The target is a carbohydrate-binding domain-containing protein from Actinomycetes.

Target sequence: MVVVSAIDIFFDMTNPDRPAFAADLHVSADYGQIYIYSDAAVIEDDEDNLFLDALDDAVDSQRFVGTAGGLIDLMTPGQWNFETPMRVEVWAAEPSADTGNWSHEVDVDLDIPDGQLIFQASGGGTPIPVELPAGRYRARISGAGYTTLGHAGADGDDHYRLRLWPRANDTDPKLRRFWPGWENYS

Starting minibinder: SEHRFKARLDNIADVLDLIRRLRELITAEARRLGLDPDNVLASGTQDFSNYRGTQSADLDITIREKN

Backbone model:
């Protein structure tokens, strides 16, 4: 396997308010979408419907983050062929709610049975893999920097954070914070 | 000062198992160095290997005292 993005160890024996592991990545987005998935968890027998189903879930639910068959479809206000910062964190338990500068935030389940998480733009871009502990996670996806006007491209200020922690139960997706600018997209 | 060491963990069951075993490794290394295990920070990298559903990690860890 060619070297993939490694997730760093952060370990303060006395501070529960830090993630156990973190990585700062740049990931690609296109067609207003970033796919987030593990190959080992995705049902392969109807791949095209899977992508459309996840997009439909994102839009129909008005969460602008959708799920289908183990695939997450993260919608971005930026539409075409851009790279965006993505911070990935792995936590031992659900982190405390923060009141930071995040504009949009959604919780969804995410399975990573092979310990390889993939970020990939819609439209067939190069997948960006990240290795992390295998497991069944709850994922908190946060986005900000959404106030830029016009076509996003390389000139957007979008940035994202993915927080993962082990889940005890399967839970429906949950919209935690809604960016009002999405009203222009529906 | 900073102290670097390497270790390998085999048969990692989940993220909680990994965290517990990292705590044990860091505590043991701090004691070996004459440091207080409750007053250290650790950072580093991990290189996972997955084989037939079994996960292992090669670790490269740096320990330093807080403050």
């Amino acid at each position: 396997m060619v070297v993939v993005s490694a997730i760093d160890i952060f370990f303060d024996m006395t501070n529960p308010d830090r993630p156990a592991f973190a990585a700062d990545l740049h990931v690609s987005a296109d067609y207003g979408q970033i796919y987030i998935y593990s190959d080992a968890a995705v049902i392969e027998d109807d791949e095209d419907n899977l992508f459309l189903d996840a997009l439909d879930d994102a839009v129909d639910s008005q969460r602008f983050v959708g799920t289908a068959g183990g695939l997450i479809d993260l919608m971005t206000p930026g539409q075409w062929n851009f790279e965006t910062p993505m911070r990935v964190e792995v936590w031992a338990a659900e982190p405390s709610a923060d009141t930071g500068n995040w504009s949009h935030e959604v919780d969804v389940d995410l399975d990573i049975p092979d310990g390889q998480l993939i970020f990939q733009a819609s439209g067939g871009g190069t997948p960006i893999p990240v290795e992390l502990p295998a497991g069944r996670y709850r994922a908190r996806i946060s986005g900000a920097g959404y106030t830029t006007l016009g076509h996003a491209g390389a000139d957007g200020d979008d940035h994202y954070r993915l927080r993962l922690w082990p889940r005890a139960n399967d839970t429906d997706p949950k919209l935690r914070r809604f960016w009002p600018g999405w009203e222009n997209y529906s | 000062s900073e102290h670097r060491f390497k270790a390998r963990l085999d048969n990692i069951a989940d993220v909680l198992d990994l965290i517990r075993r990292l705590r044990e490794l860091i505590t043991a290394e701090a004691r070996r160095l004459g440091l207080d295990p409750d007053n250290v920070l650790a950072s580093g990298t991990q290189d996972f290997s997955n084989y037939r559903g079994t996960q292992s990690a090669d670790l490269d860890i740096t320990i330093r005292e807080k403050n």

All structures and outcomes here come from computation, not from an assay.

## Variant 1: R23K

After R23K, the binder is predicted to show about the same affinity as the starting design, which is the parent sequence until a variant improves on it. In the binder's first helix, R23 lies against target F11 and M13, and lysine does the same. Both side chains have a long aliphatic stem, which probably matters more here than the type of charged tip. The parent sequence keeps R23.

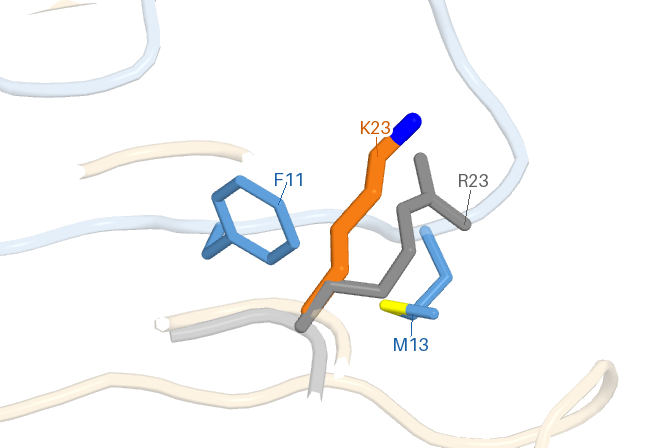
R23K beside target F11 and M13, with the old side chain in gray, the new one in orange and target residues in blue. Dashes in these pictures mark polar contacts in a single prediction; the text counts only contacts that most of the models share.

## Variant 2: Q55S

Assuming the binder acquires Q55S, the complex is expected to be less stable. From the binder's third strand, Q55 hydrogen-bonds to the backbone of target L132 and A134 and rests on P133. Serine only grazes A134. Binder N50 shifts from target D114 toward G115, E131 and L132, but this apparently does not compensate. The site seems to need glutamine's reach as well as its polarity, and Q55 stays.

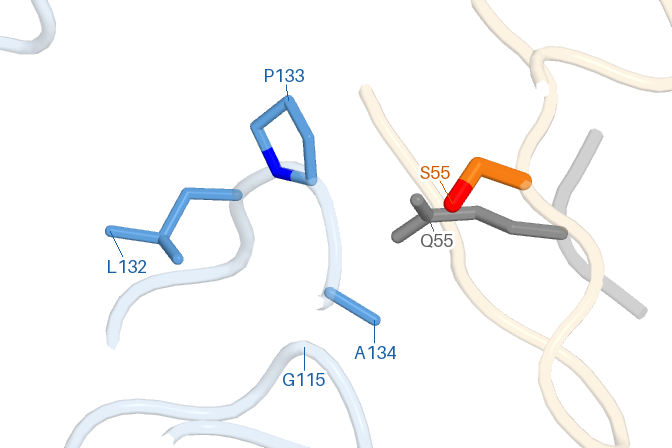
Q55S with target G115, L132, P133 and A134.

## Variant 3: L41M

Modeling suggests that, upon L41M, the binder roughly retains its affinity. L41, in the binder's second strand, leans on target D12, whereas methionine only brushes F11 and R18. Since little changes overall, the leucine contact is probably a minor one. The edit is not carried forward.

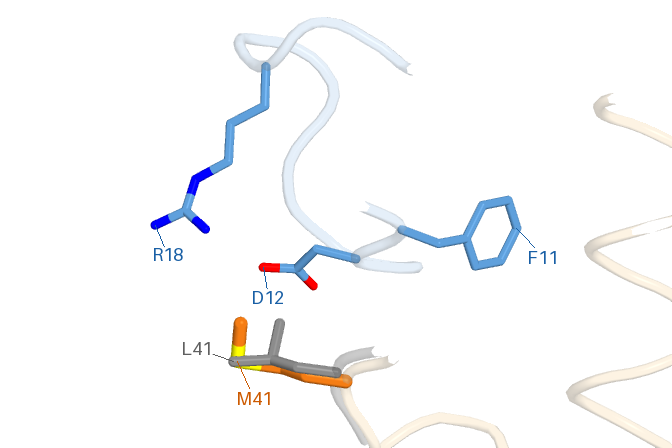
L41M near target F11, D12 and R18.

## Variant 4: T45F/L59E

After T45F/L59E, the binder is predicted to show a large loss in affinity. Both original residues have only marginal contact with the target: T45, in the second strand, with D8 and I9, and L59, in the third, with I9. The variant cannot be placed reliably on the target, and such faint contacts do not explain why. Replacing a leucine with a charged residue might disturb the binder's own core, but either edit could be responsible. Both are dropped.

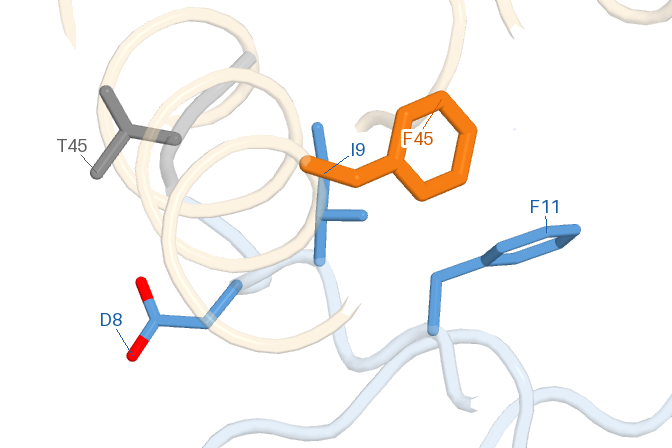
T45F near target D8, I9 and F11, with the variant laid onto the earlier design's pose.

## Variant 5: G44K/Q55N

With G44K/Q55N, the complex is expected to be far less stable, and no dependable binding geometry emerges. In the parent sequence, G44 pairs backbone to backbone with target I9, joining the binder's second strand to a target strand. Lysine adds bulk and charge where there may be no room. Asparagine keeps the amide of Q55 but, like serine, may be too short to reach the target's L132 to A134 loop. The two effects cannot be separated, and neither edit is kept.

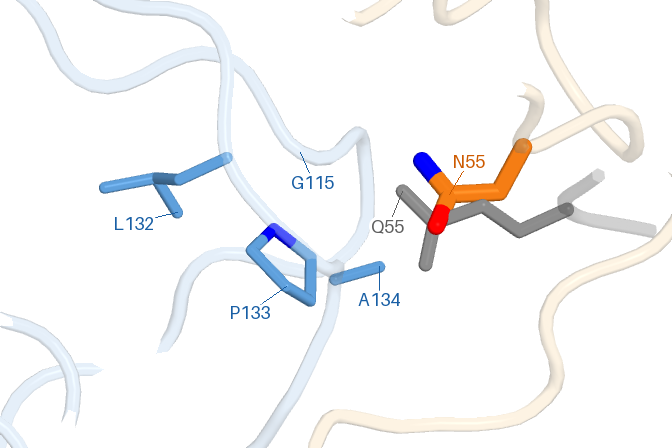
Q55N with target G115, L132, P133 and A134.

## Variant 6: A42D

Modeling suggests that, upon A42D, the binder loses affinity. A42 continues the strand pairing with a backbone hydrogen bond to target F11. With aspartate, the binder's position on the target becomes uncertain. Aspartate is a poor strand former, and its charge would lie near the nonpolar F11 and the acidic D12 of the target, which may account for the loss. The edit is discarded.

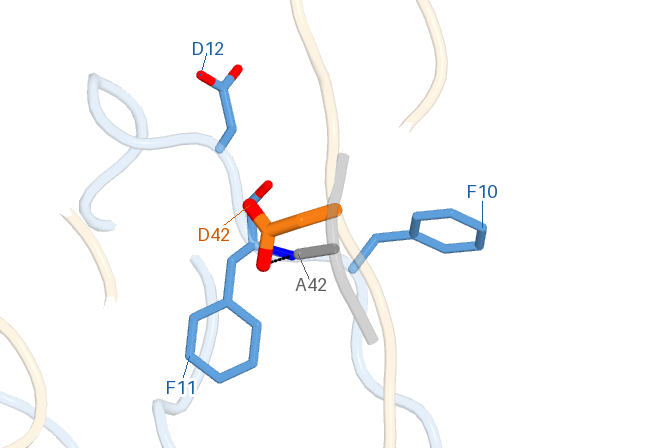
A42D beside target F10, F11 and D12.

## Variant 7: V15I/Q46V

After V15I/Q46V, the binder is predicted to show a large gain in affinity. In the first helix, V15 sits against target V90, P133 and P166. The larger isoleucine keeps these partners, adds F21 and Y137, and forms a backbone hydrogen bond with A134.

In the second strand, Q46 lies among target I7, I9 and F21, a greasy setting for an amide. Valine packs against I9 and F21 and gains a backbone hydrogen bond with I9, though the I7 contact goes, as does that between binder R23 and target F11. Fuller packing at 15 and a nonpolar, strand-favoring residue at 46 are both plausible causes, and the credit cannot be divided. This variant becomes the parent sequence.

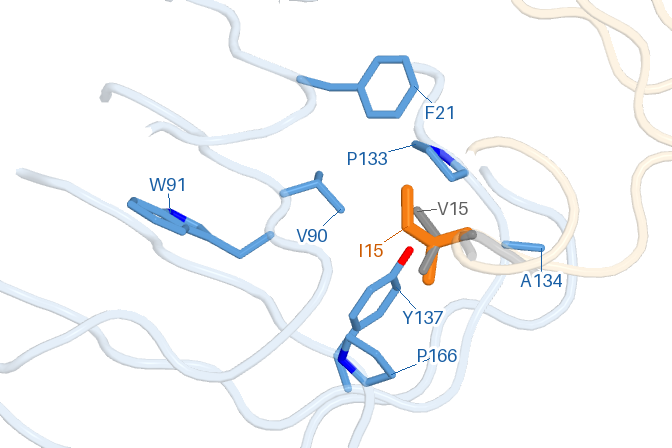
V15I among target F21, V90, P133, A134, Y137 and P166.

## Variant 8: F48Q/N50Y

Assuming the binder acquires F48Q/N50Y, the complex is expected to be much less stable. Both positions lie in the second strand, where F48 packs against target F21, E131, L132 and P133, and N50 hydrogen-bonds to the backbone of D114. The variant has no trustworthy placement. Glutamine gives up a broad aromatic surface and tyrosine replaces a compact amide with a bulky ring, so either could do harm. Both edits are dropped.

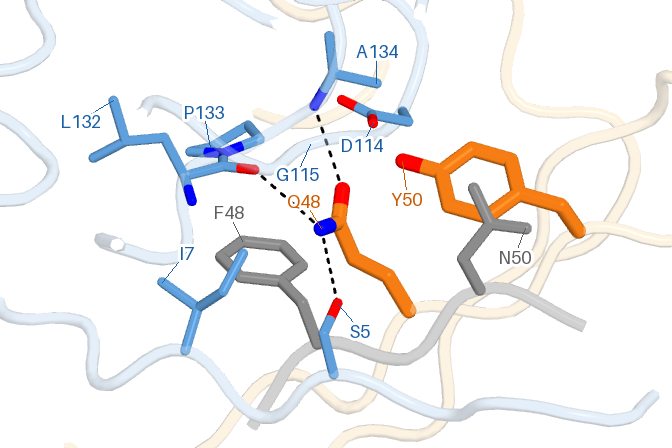
F48Q/N50Y with target I7, D114, L132, P133 and A134.

## Variant 9: L16F/L41I

Modeling suggests that, upon L16F/L41I, the binder loses much of its affinity. In the first helix, L16 touches target A92 and P166, while phenylalanine keeps only P166. Binder L41, which contacts target T14 in the current parent sequence, gives way to an isoleucine against F10 and D12. Binder R23 regains target F11, but I15 loses F21.

The ring at 16 may displace the helix. The earlier tolerance of methionine at 41 hints the same way, but does not clear the β-branched isoleucine. The parent sequence is unchanged.

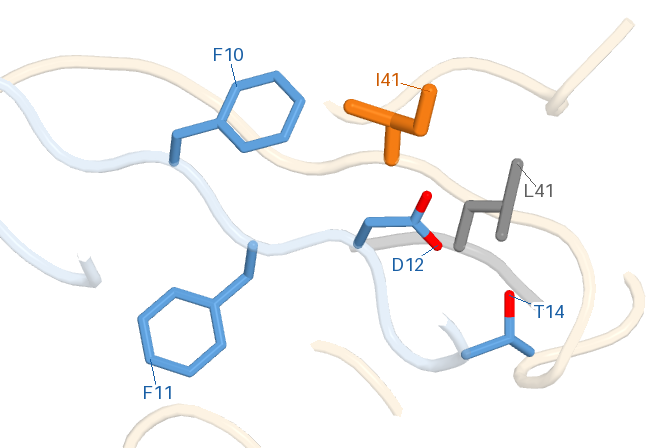
L41I near target F10, F11, D12 and T14.

## Variant 10: I26R

After I26R, the binder is predicted to show a loss in affinity. I26, further along the first helix, packs against target M13, which arginine hardly reaches. A compact hydrocarbon probably suits the methionine better than a flexible side chain whose charge needs water. I26 stays.

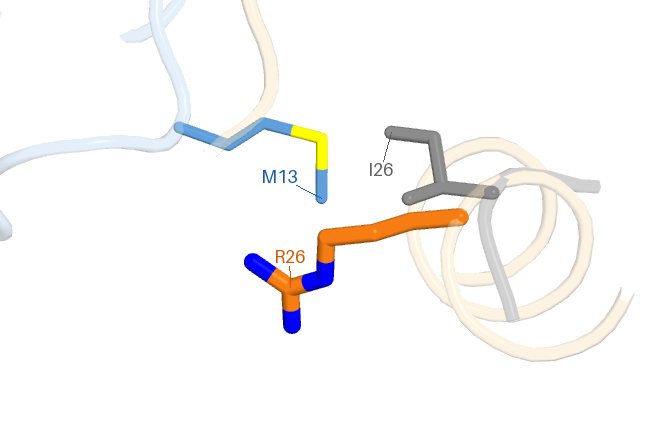
I26R beside target M13.

## Variant 11: A42V

With A42V, the complex is expected to be more stable. In the current parent sequence, the backbone of A42 hydrogen-bonds to target M13. Valine bonds to the backbone of F11 instead and also packs against that residue. Binder L22 gains contact with target I9, and R23 a hydrogen bond to the M13 backbone, while I15 loses F21 and V46 loses its packing on I9.

Unlike aspartate at this position, valine is nonpolar and favors strands, so it likely both steadies the pairing and covers F11. A42V joins the parent sequence.

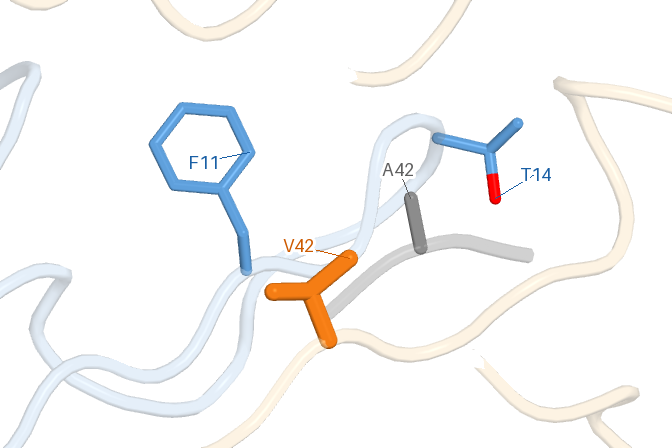
A42V with target F11 and T14.

## Variant 12: S43L/D47S

Modeling suggests that, upon S43L/D47S, the binder gains affinity. Both positions are in the second strand. Leucine at 43, like serine before it, only skims target I9 and F10. D47 has slight contact with target A6, and serine has similarly light contact with V4, S5 and A6. Binder L41 newly packs against target F10.

These small changes do not clearly explain the gain. Removing a negative charge near an acidic target might help, but neither edit is tested alone. Both enter the parent sequence.

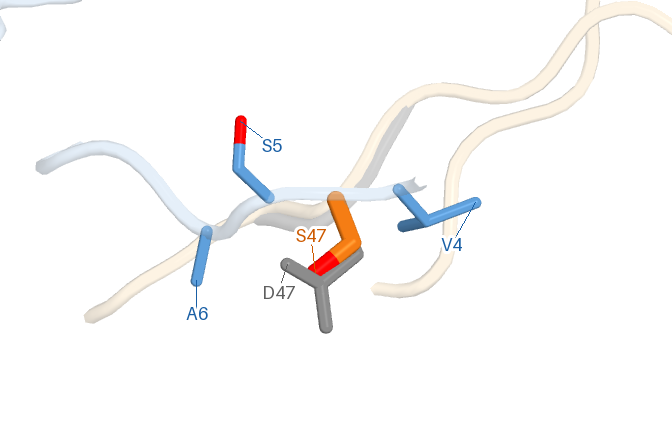
D47S near target V4, S5 and A6.

## Variant 13: D14V

After D14V, the binder is predicted to show a large loss in affinity. D14 lies in the loop just before the first helix and makes only glancing contact with target A134 and G135, yet the variant finds no reliable pose. The contacts do not account for this. Aspartate often caps the start of a helix, which valine cannot do, so D14 may help position binder I15. It is retained.

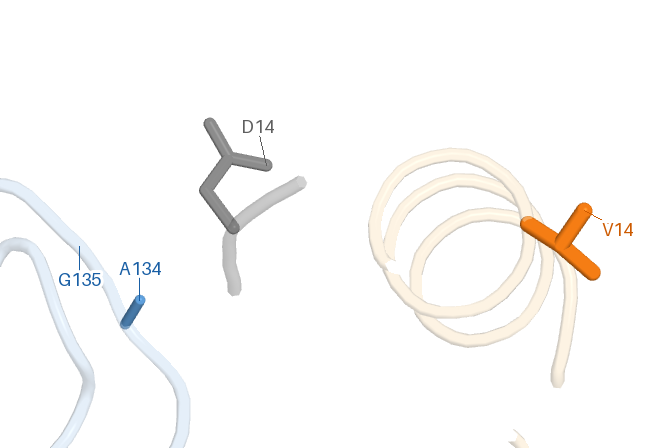
D14V near target A134 and G135, with the variant laid onto the earlier design's pose.

## Variant 14: F48W

Assuming the binder acquires F48W, the complex is expected to be far less stable. F48 now packs against target I7, F21, E131, L132 and P133. Tryptophan loses I7 and L132, and binder L22 loses target F21. The larger ring apparently fits less well and disturbs its surroundings. Together with the earlier variant carrying glutamine here, this suggests a site suited to phenylalanine in both size and character. F48 stays.

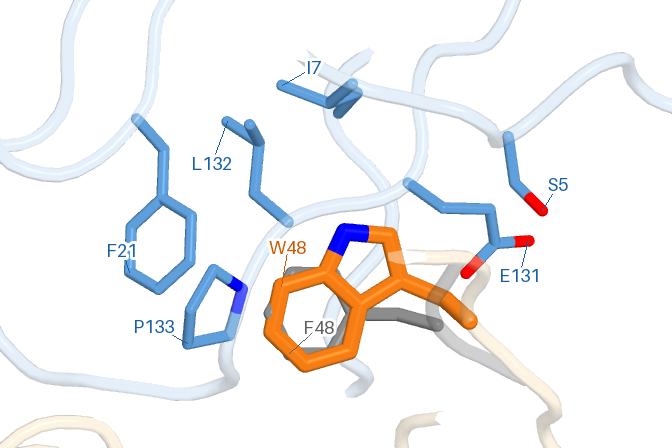
F48W among target I7, F21, E131, L132 and P133.

## Variant 15: V42P/V46I

Modeling suggests that, upon V42P/V46I, the binder loses a great deal of affinity. Proline has no backbone NH to donate, and position 42 loses both its hydrogen bond and its packing with target F11. V46, which in this parent sequence pairs with target I7 and packs against I7 and F21, becomes an isoleucine resting only on I9.

Binder I15 also loses its bond to target A134, and L18 loses F21 and P133. New contacts from binder I19 to target A20 and from N50 to E131 evidently fall short. Broken strand pairing is a likely cause, although crowding at 46 may contribute. Neither edit is kept.

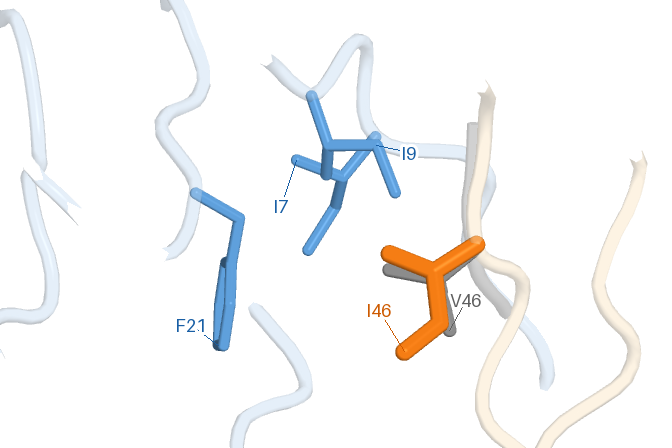
V46I beside target I7, I9 and F21.

## The resulting design

The best design is variant 12, which carries V15I/A42V/S43L/Q46V/D47S. It has a confidently modelled interface and is predicted to bind far better than the starting design.

Final sequence: SEHRFKARLDNIADILDLIRRLRELITAEARRLGLDPDNVLVLGTVSFSNYRGTQSADLDITIREKN

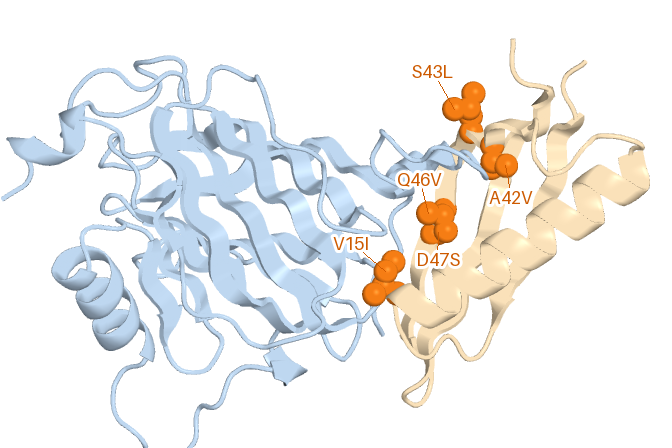
The whole final complex, with the target in pale blue, the binder in pale orange and the side chains that differ from the start as orange spheres.

## What this target wants

The predictions favor a binder strand that pairs with the target, with V42, G44 and V46 bonding to the backbone of target F11, I9 and I7. Valine suits 42 and 46, and glycine is the safe choice at 44. Beside this strand, the binder's first helix supplies aliphatic packing: I15 against target V90, P133, Y137 and P166, and L18, I19, L22 and I26 across the surface that includes F11, M13 and F21. Position 23 accepts arginine or lysine.

Around target P133, the predictions favor phenylalanine at binder position 48 and the long amide of Q55, with N50 bonding to the backbone of target D114. They also favor keeping binder D14, despite its slight contact.

They argue against aspartate at 42, arginine at 26, serine at 55, tryptophan at 48 and valine at 14. Proline at 42, lysine at 44, phenylalanine at 16 and glutamate at 59 also look risky, though each is seen only alongside another edit.